Designing a minibinder for thioredoxin

The target is a thioredoxin from the Patescibacteria group: MSLAVTSSNFSQEVLEFSGYVLVDFWANWCGPCQMLTPVIEEIEKENKVKVVKVDIDKDSQLAQKYNVNSIPTVLIFKNGQLQKNIIGFHSKQEYLSSISST

The starting design is an 87-residue minibinder: PSEEEERQKELARKLLEAMRRVAEEEGNEKLLELVRKLEEMGEMTLEELINANAPPLTPKKREEAKKNKEVQDLMAEAFRRMMAEQQ

Modelled complex:
């Protein structure tokens, strides 16, 4: 089960983390977000990337800060630096290529 | 490229079939209408099909999506069934 993150712990869990962090912006009423879950779980299992989830209904501040205008949206951070903004549902390989190339 | 695109279209068609089956099992007319609309859009890749249903975050569209949560949940269930069949 991926770690739930809000604006209160985002710095600790994402910005201060050494390595890759995949930040999944989602909501429970979003079917495509639910479809993305098993894809992200496979990535977490295979590549040892830290996965965190931001529920936009519980905390809208992060979505506003990072200009997330649709869900699902995945942000890839490396050593606290935003590397990529991936909008929409994509294949596992799309996310993996962003981690290995960034 | 056209071979990979055709494979993705096949997966999209399987997802639509699963959505129709789930909608019929649940008696969910809104999901059946969504399936008909998606079929009318022509053949799509799996990513295009799924992303056609990605909700924008404007306040009005968010509230509409929240009211359609049952349909969204059933679509996600259909996707899980299709993924299980592809093992």
């Amino acid at each position: 089960m991926s770690l739930a993150v809000t604006s209160s712990n985002f710095s600790q869990e994402v910005l201060e983390f050494s390595g890759y962090v995949l930040v999944d912006f989602w909501a429970n009423w979003c079917g495509p977000c639910q479809m993305l879950t098993p894809v992200i779980e496979e990535i977490e299992k295979e590549n040892k990337v830290k996965v965190v989830k931001v529920d936009i209904d519980k905390d809208s501040q992060l979505a506003q800060k990072y200009n997330v205008n649709s869900i699902p949206t995945v942000l890839i951070f490396k050593n606290g630096q935003l590397q990529k903004n991936i909008i929409g549902f994509h294949s596992k390989q799309e996310y993996l290529s962003s981690i290995s190339s960034t | 490229p056209s071979e990979e695109e055709e494979r993705q279209k096949e997966l999209a068609r399987k997802l639509l079939e699963a959505m129709r089956r789930v909608a019929e099992e649940e008696g969910n007319e809104k999901l059946l209408e969504l399936v008909r609309k998606l079929e009318e859009m022509g053949e799509m890749t799996l990513e295009e099909l799924i992303n056609a249903n990605a909700p924008p975050l404007t306040p009005k569209k968010r509230e509409e999506a929240k009211k359609n949560k049952e349909v969204q949940d059933l679509m996600a269930e259909a996707f899980r069934r299709m993924m299980a069949e592809q093992q």

The site centres on the target's W29, C30, G31 and P32 and the adjoining helix residues Q34 and M35. Around them lie target loop residues N28, I56 and D57, V68 to P72, and G88 to S91. The binder approaches mainly through helix 3, helix 4 and the loop between them. None of these binders has been made or tested, so every structure and binding effect is a prediction. Each design is compared with the baseline, the best design up to that point.

1. Q: Is F to Y at position 79, in helix 4, predicted to help or harm the complex? A: Neither; it is roughly neutral and is not kept. F79 rests against target M35 and F89, whereas the more polar tyrosine keeps only M35. Binder R62 gains contact with target I56, including a hydrogen bond to its backbone, which may offset the loss.

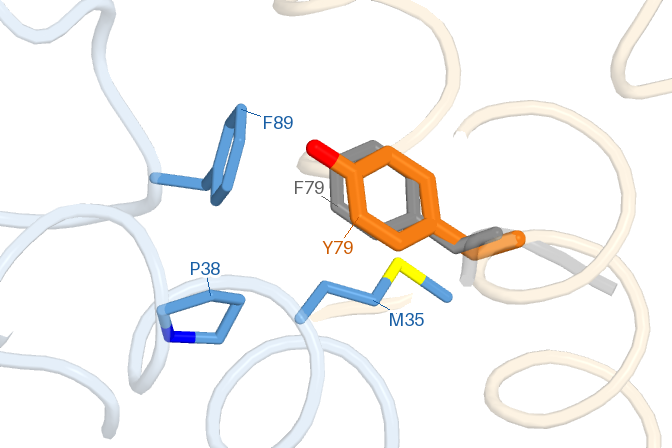
F to Y at position 79 beside target M35, P38 and F89, with the old side chain gray, the new one orange and target residues blue. In every panel, a dashed line is a polar contact in that particular model; some don't hold up in repeat predictions, and the text doesn't count them.

2. Q: With I to V at position 50 in helix 3 and K to E at position 66 in helix 4, is binding expected to be better or worse? A: Worse, so both are dropped. Valine, though smaller, still reaches isoleucine's partners, target P32, M35 and F89. K66 lies against target W29 and forms a salt bridge with target D57, and glutamate does neither. Placing like charges together is a plausible cause, but neither change is tried alone.

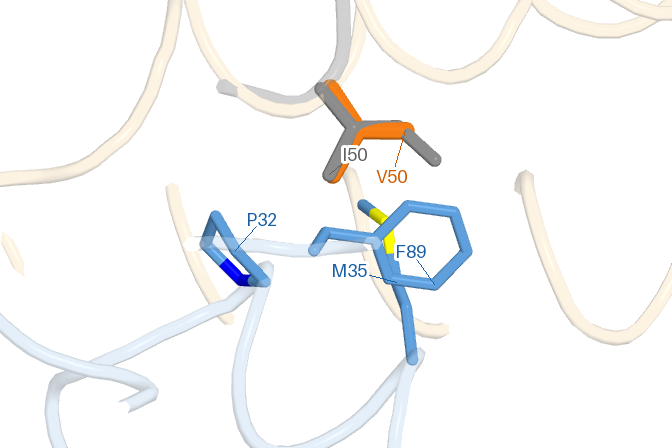
I to V at position 50, with target P32, M35 and F89.

3. Q: Do Q to H at position 72 and F to Y at position 79, both in helix 4, tend to improve or spoil predicted binding? A: They tend to improve it, and this becomes the baseline. Histidine keeps glutamine's contact and backbone hydrogen bond with target G31 but leaves target W29. Y79 again keeps only target M35, and the bond from binder R62 to target I56 reappears. Binder P55 gains a backbone hydrogen bond with target I71, and binder E47 meets target F89. Since Y79 alone is neutral, the gain seems to need histidine, by itself or in combination.

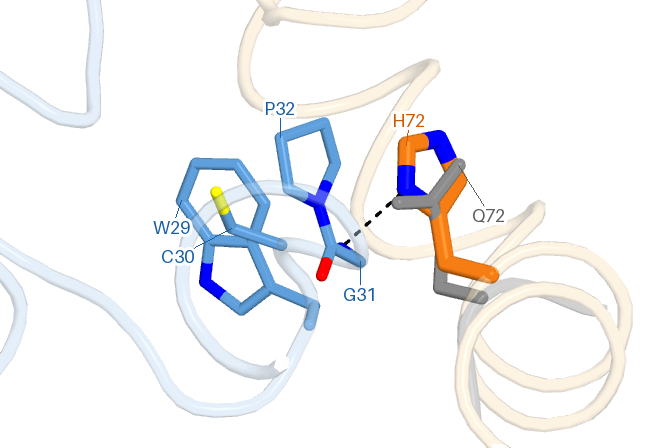
Q to H at position 72, with target W29, C30, G31 and P32.

4. Q: Is N to M at position 53, in helix 3, harmful or helpful in the model? A: Harmful, and it is discarded. Asparagine only grazes target P32, while the longer methionine reaches target M35, and other contacts form with target W29, C30 and I56. However, binder P55 loses its hold on target I71, backbone bond included, and binder L57 leaves target V68. The added contacts may come at the cost of a well-seated loop.

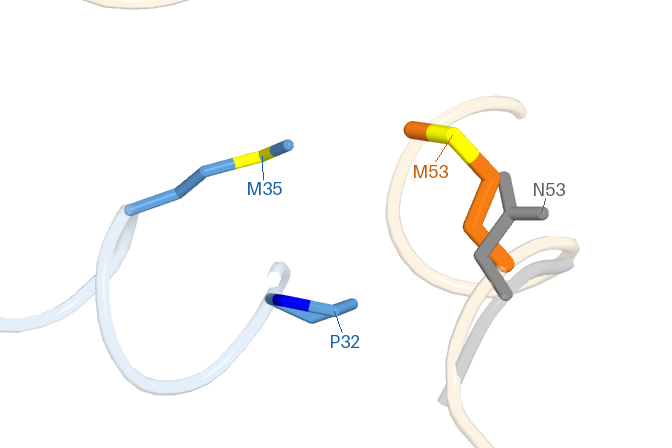
N to M at position 53, with target P32 and M35.

5. Q: Would D to Q at position 73, in helix 4, give better or worse predicted binding? A: Much worse, so aspartate stays. D73 hydrogen-bonds to target Q34, which glutamine merely brushes. Glutamine can form hydrogen bonds too, so the short reach or negative charge of aspartate probably matters here.

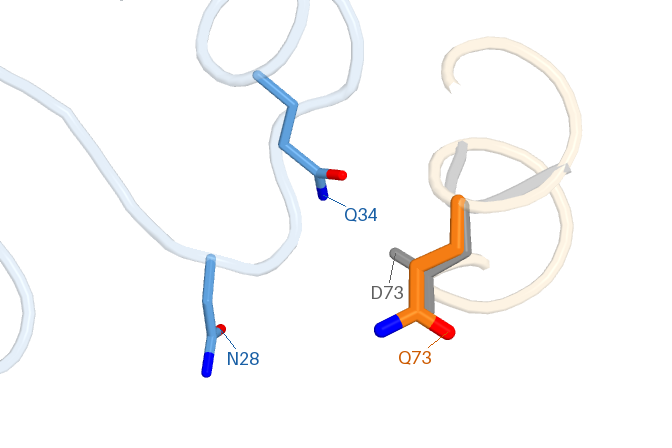
D to Q at position 73, with target N28 and Q34.

6. Q: Are L to F at position 15 and A to E at position 18, both in helix 1, expected to improve or spoil binding? A: They improve it, and both join the baseline. Neither original residue has a lasting contact with the target. F15 now reaches target M35, whose flexible, sulfur-containing side chain suits an aromatic ring, and binder N53 settles against target P32. E18 stays clear of the target, making phenylalanine the likelier contributor, though the two are never separated.

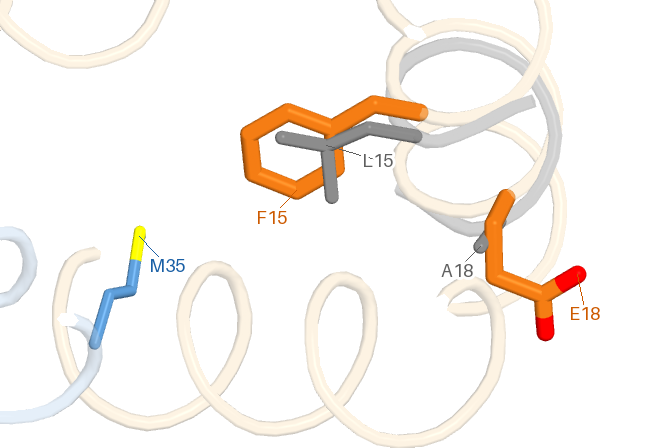
L to F at position 15 and A to E at position 18, with target M35.

7. Q: Are H to S at position 72 and A to F at position 76, both in helix 4, predicted to harm or help? A: They do great harm, and neither is kept. Serine gives up histidine's contact and hydrogen bond with target G31, bonding to the backbone of target W29 instead. F76 adds target M35 to alanine's contact with target Q34, while binder P55 loses its packing against target I71. Either the lost bond or crowding by the new ring could be responsible.

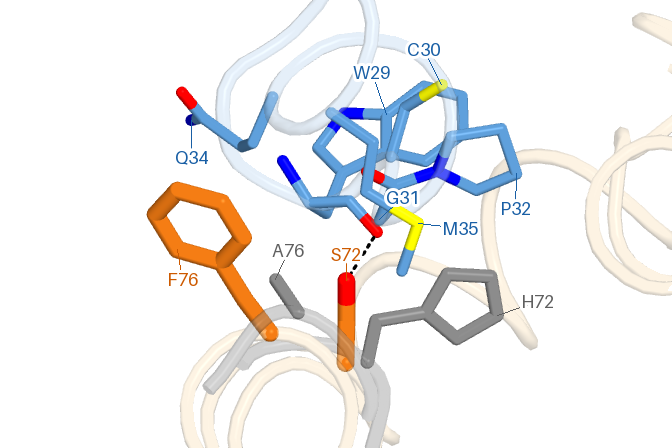
H to S at position 72 and A to F at position 76, with target W29 to P32, Q34 and M35.

8. Q: With P to I at position 55, in the loop, is computed binding better or worse? A: Better, and isoleucine enters the baseline. Like proline, it lies against target W29 and C30 and shares a backbone hydrogen bond with target I71, although it no longer packs against I71. Binder L57 takes over from binder R62 in packing against target I56. These contacts do not clearly explain the gain; a nonpolar residue with a freer backbone may simply fit better.

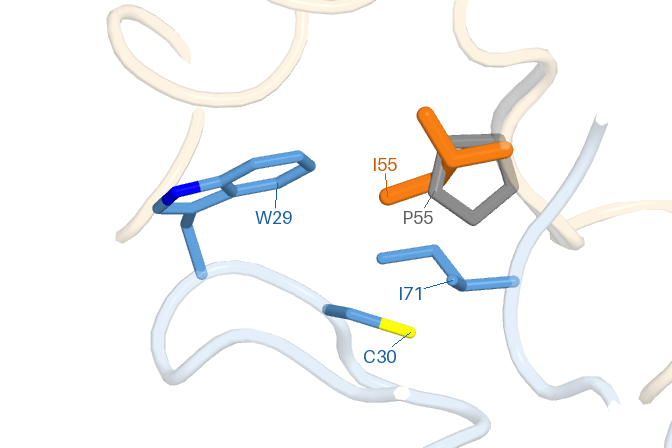
P to I at position 55, with target W29, C30 and I71.

9. Q: Do N to W at position 51 in helix 3 and H to W at position 72 in helix 4 improve or spoil modelled binding? A: They spoil it badly and are dropped. N51 touches target G88 and F89 and hydrogen-bonds to the F89 backbone, whereas W51 loses hold of the target. W72 spreads over target G31, P32 and M35 but lacks histidine's bond to G31. Binder E47 also loses its bond to target S91. Extra nonpolar contacts around P32 and M35 apparently cannot replace these bonds to the target's backbone.

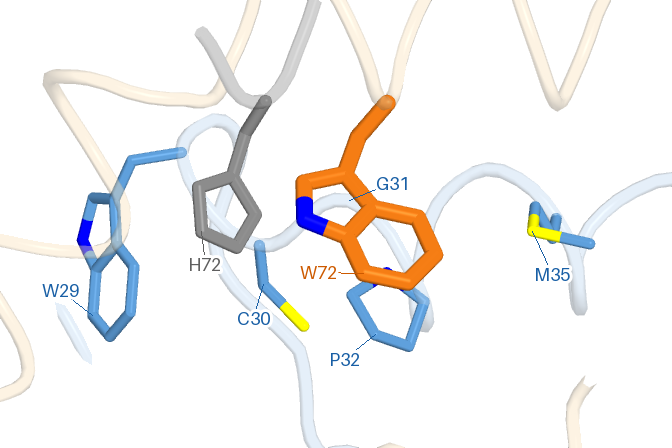
H to W at position 72, with target W29 to P32 and M35.

10. Q: Is A to G at position 65, in helix 4, predicted to be harmful or helpful? A: Neither, so the baseline stands. Alanine's methyl group rests on target W29, and glycine leaves only a faint contact. Several other binder residues surround that ring, which may make this small contact dispensable.

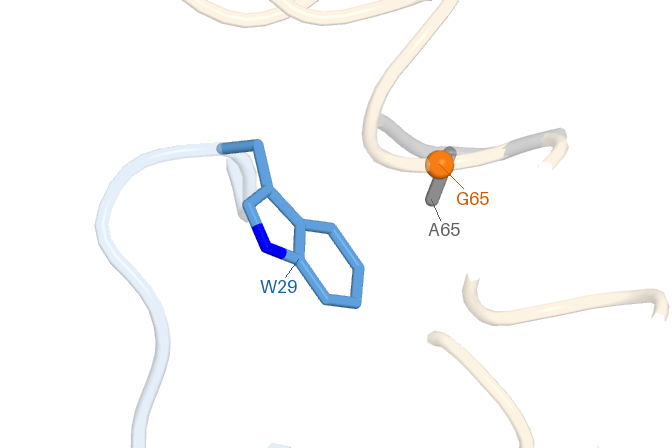
A to G at position 65, with target W29.

11. Q: Would K to R at position 66 and H to Q at position 72, both in helix 4, make predicted binding better or worse? A: About the same, and neither is adopted. Arginine preserves lysine's contact with target W29 and salt bridge with target D57. Glutamine keeps the bond to target G31 and regains W29. Both retain the key chemistry, and the tie suggests that histidine's earlier advantage depends on its surroundings.

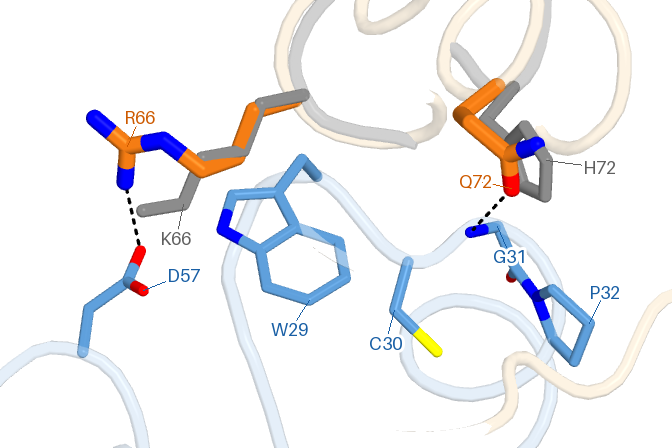
H to Q at position 72 and K to R at position 66, with target W29 to P32 and D57.

12. Q: Do K to L at position 66 and H to L at position 72, both in helix 4, tend to improve or spoil predicted binding? A: They spoil it severely and are discarded. The binder cannot be placed reliably, so its new contacts are unknown. A leucine side chain can supply neither the salt bridge to target D57 nor the hydrogen bond to target G31, a likely reason for the drop.

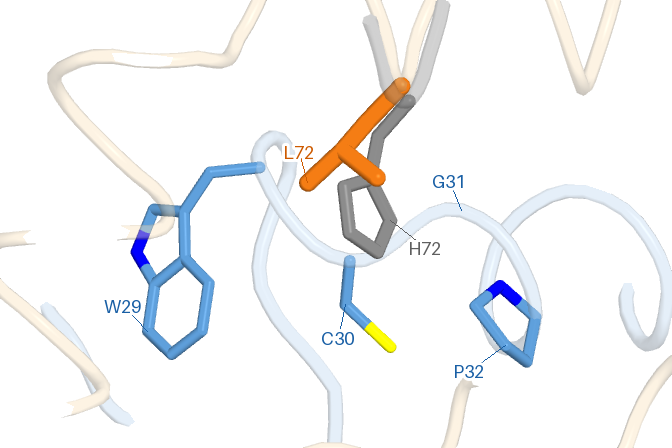
H to L at position 72, with target W29 to P32.

13. Q: Are I to Y at position 50 and N to V at position 51, both in helix 3, harmful or helpful in the model? A: Very harmful, and neither is kept. Tyrosine meets the same target P32, M35 and F89 as isoleucine. Valine loses asparagine's bond to the target F89 backbone and only skims F89 and H90. Farther away, binder R62 loses its bond to target I56 and binder K66 its salt bridge to target D57. The larger ring, the missing N51 bond or both may shift the whole binder.

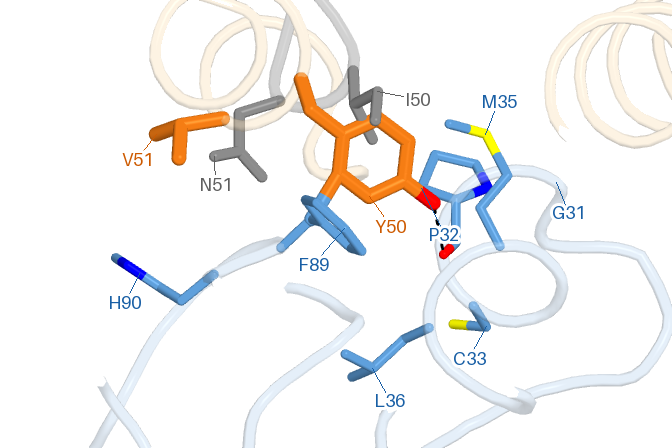
I to Y at position 50 and N to V at position 51, with target residues including P32, M35, F89 and H90.

14. Q: With L to P at position 57, in the loop, is binding expected to be better or worse? A: Far worse, so leucine stays. It nestles among target I56 and V68 to I71 and shares a backbone hydrogen bond with target N69. Proline touches only N69 and S70 and loses that bond, and binder R62 loses its bond to target I56. Proline's short reach and lack of a backbone NH probably both count against it.

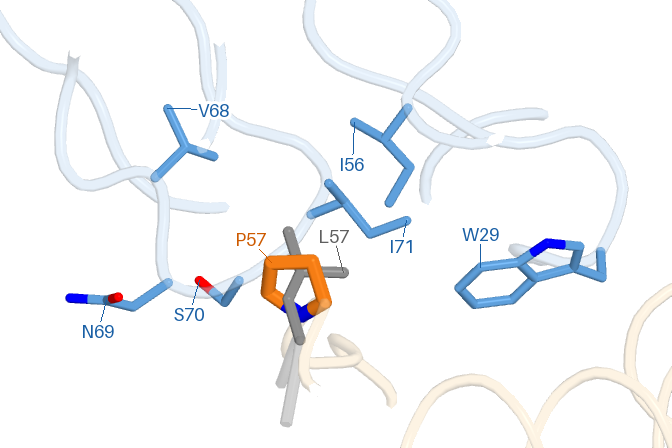
L to P at position 57, with target W29, I56 and V68 to I71.

15. Q: Are F to R at position 15 in helix 1 and L to N at position 57 in the loop predicted to improve or spoil binding? A: They spoil it greatly and are dropped. No dependable model of the complex emerges. Charged arginine replaces the ring beside target M35, and polar asparagine replaces the leucine among target I56, V68 and I71. Both seem ill suited to nonpolar surroundings, but their effects cannot be separated.

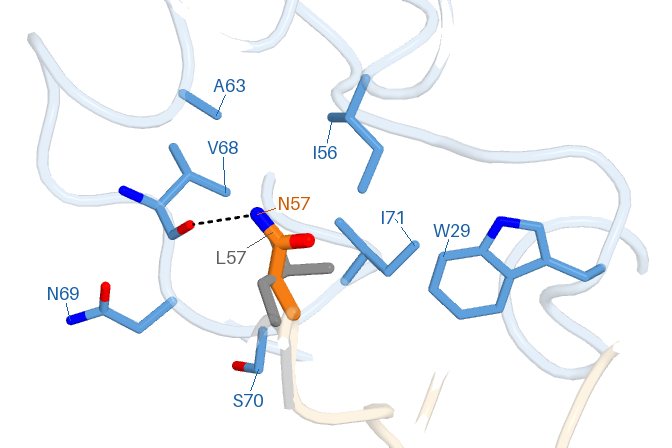
L to N at position 57, with target W29, I56, A63 and V68 to I71.

16. Q: Are L to F at position 57 in the loop and D to G at position 73 in helix 4 predicted to harm or help? A: They do serious harm, and the baseline stands. Phenylalanine keeps leucine's contacts and the backbone bond with target N69, while glycine loses the hydrogen bond to target Q34. Given design 5, losing aspartate is the likelier cause, though this does not show that phenylalanine is harmless.

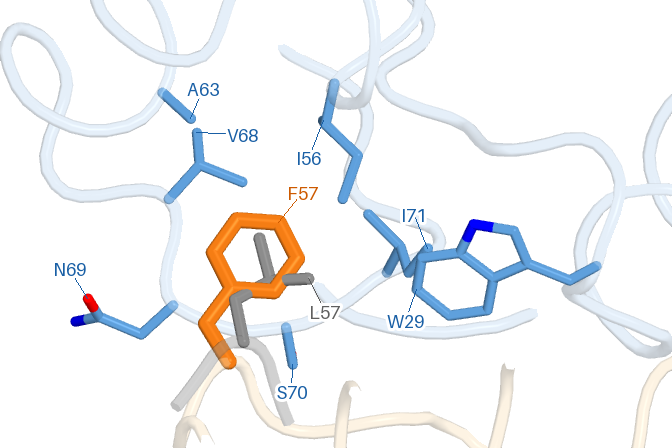
L to F at position 57, with target W29, I56, A63 and V68 to I71.

The best overall is design 8, which is predicted to bind far better than the start, with a confidently modelled interface: PSEEEERQKELARKFLEEMRRVAEEEGNEKLLELVRKLEEMGEMTLEELINANAIPLTPKKREEAKKNKEVHDLMAEAYRRMMAEQQ

It carries L to F at position 15, A to E at 18, P to I at 55, Q to H at 72 and F to Y at 79.

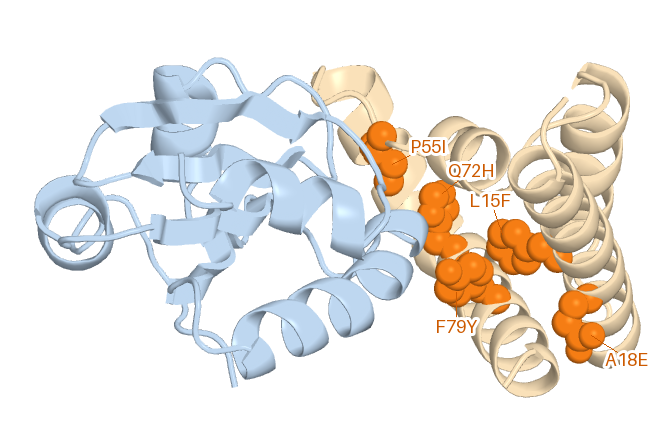
The whole final complex, with the target pale blue, the binder pale orange and side chains that differ from the start as orange spheres.

For this target, the predictions favor nonpolar packing secured by well-placed polar bonds. In the binder's loop, they favor I55 against target W29 and C30 and L57 among target I56, V68 and I71, with backbone bonds to target I71 and N69. Binder I50 covers target P32, M35 and F89, and an aromatic residue at position 15 appears to suit M35.

Among polar residues, they favor aspartate at binder position 73 for target Q34, histidine or glutamine at 72 for the target G31 backbone, asparagine at 51 for the target F89 backbone, and lysine or arginine at 66 for target D57. The evidence for positions 15, 50, 51, 66 and 72 rests on paired changes. Position 65 tolerates glycine, and 79 takes phenylalanine or tyrosine.

The predictions argue against proline at binder position 57, methionine at 53 and replacing D73, and less directly against a negative charge at 66. Above all, they discourage trading hydrogen bonds for bulk, since a side chain that touches more of the target does not necessarily improve the design.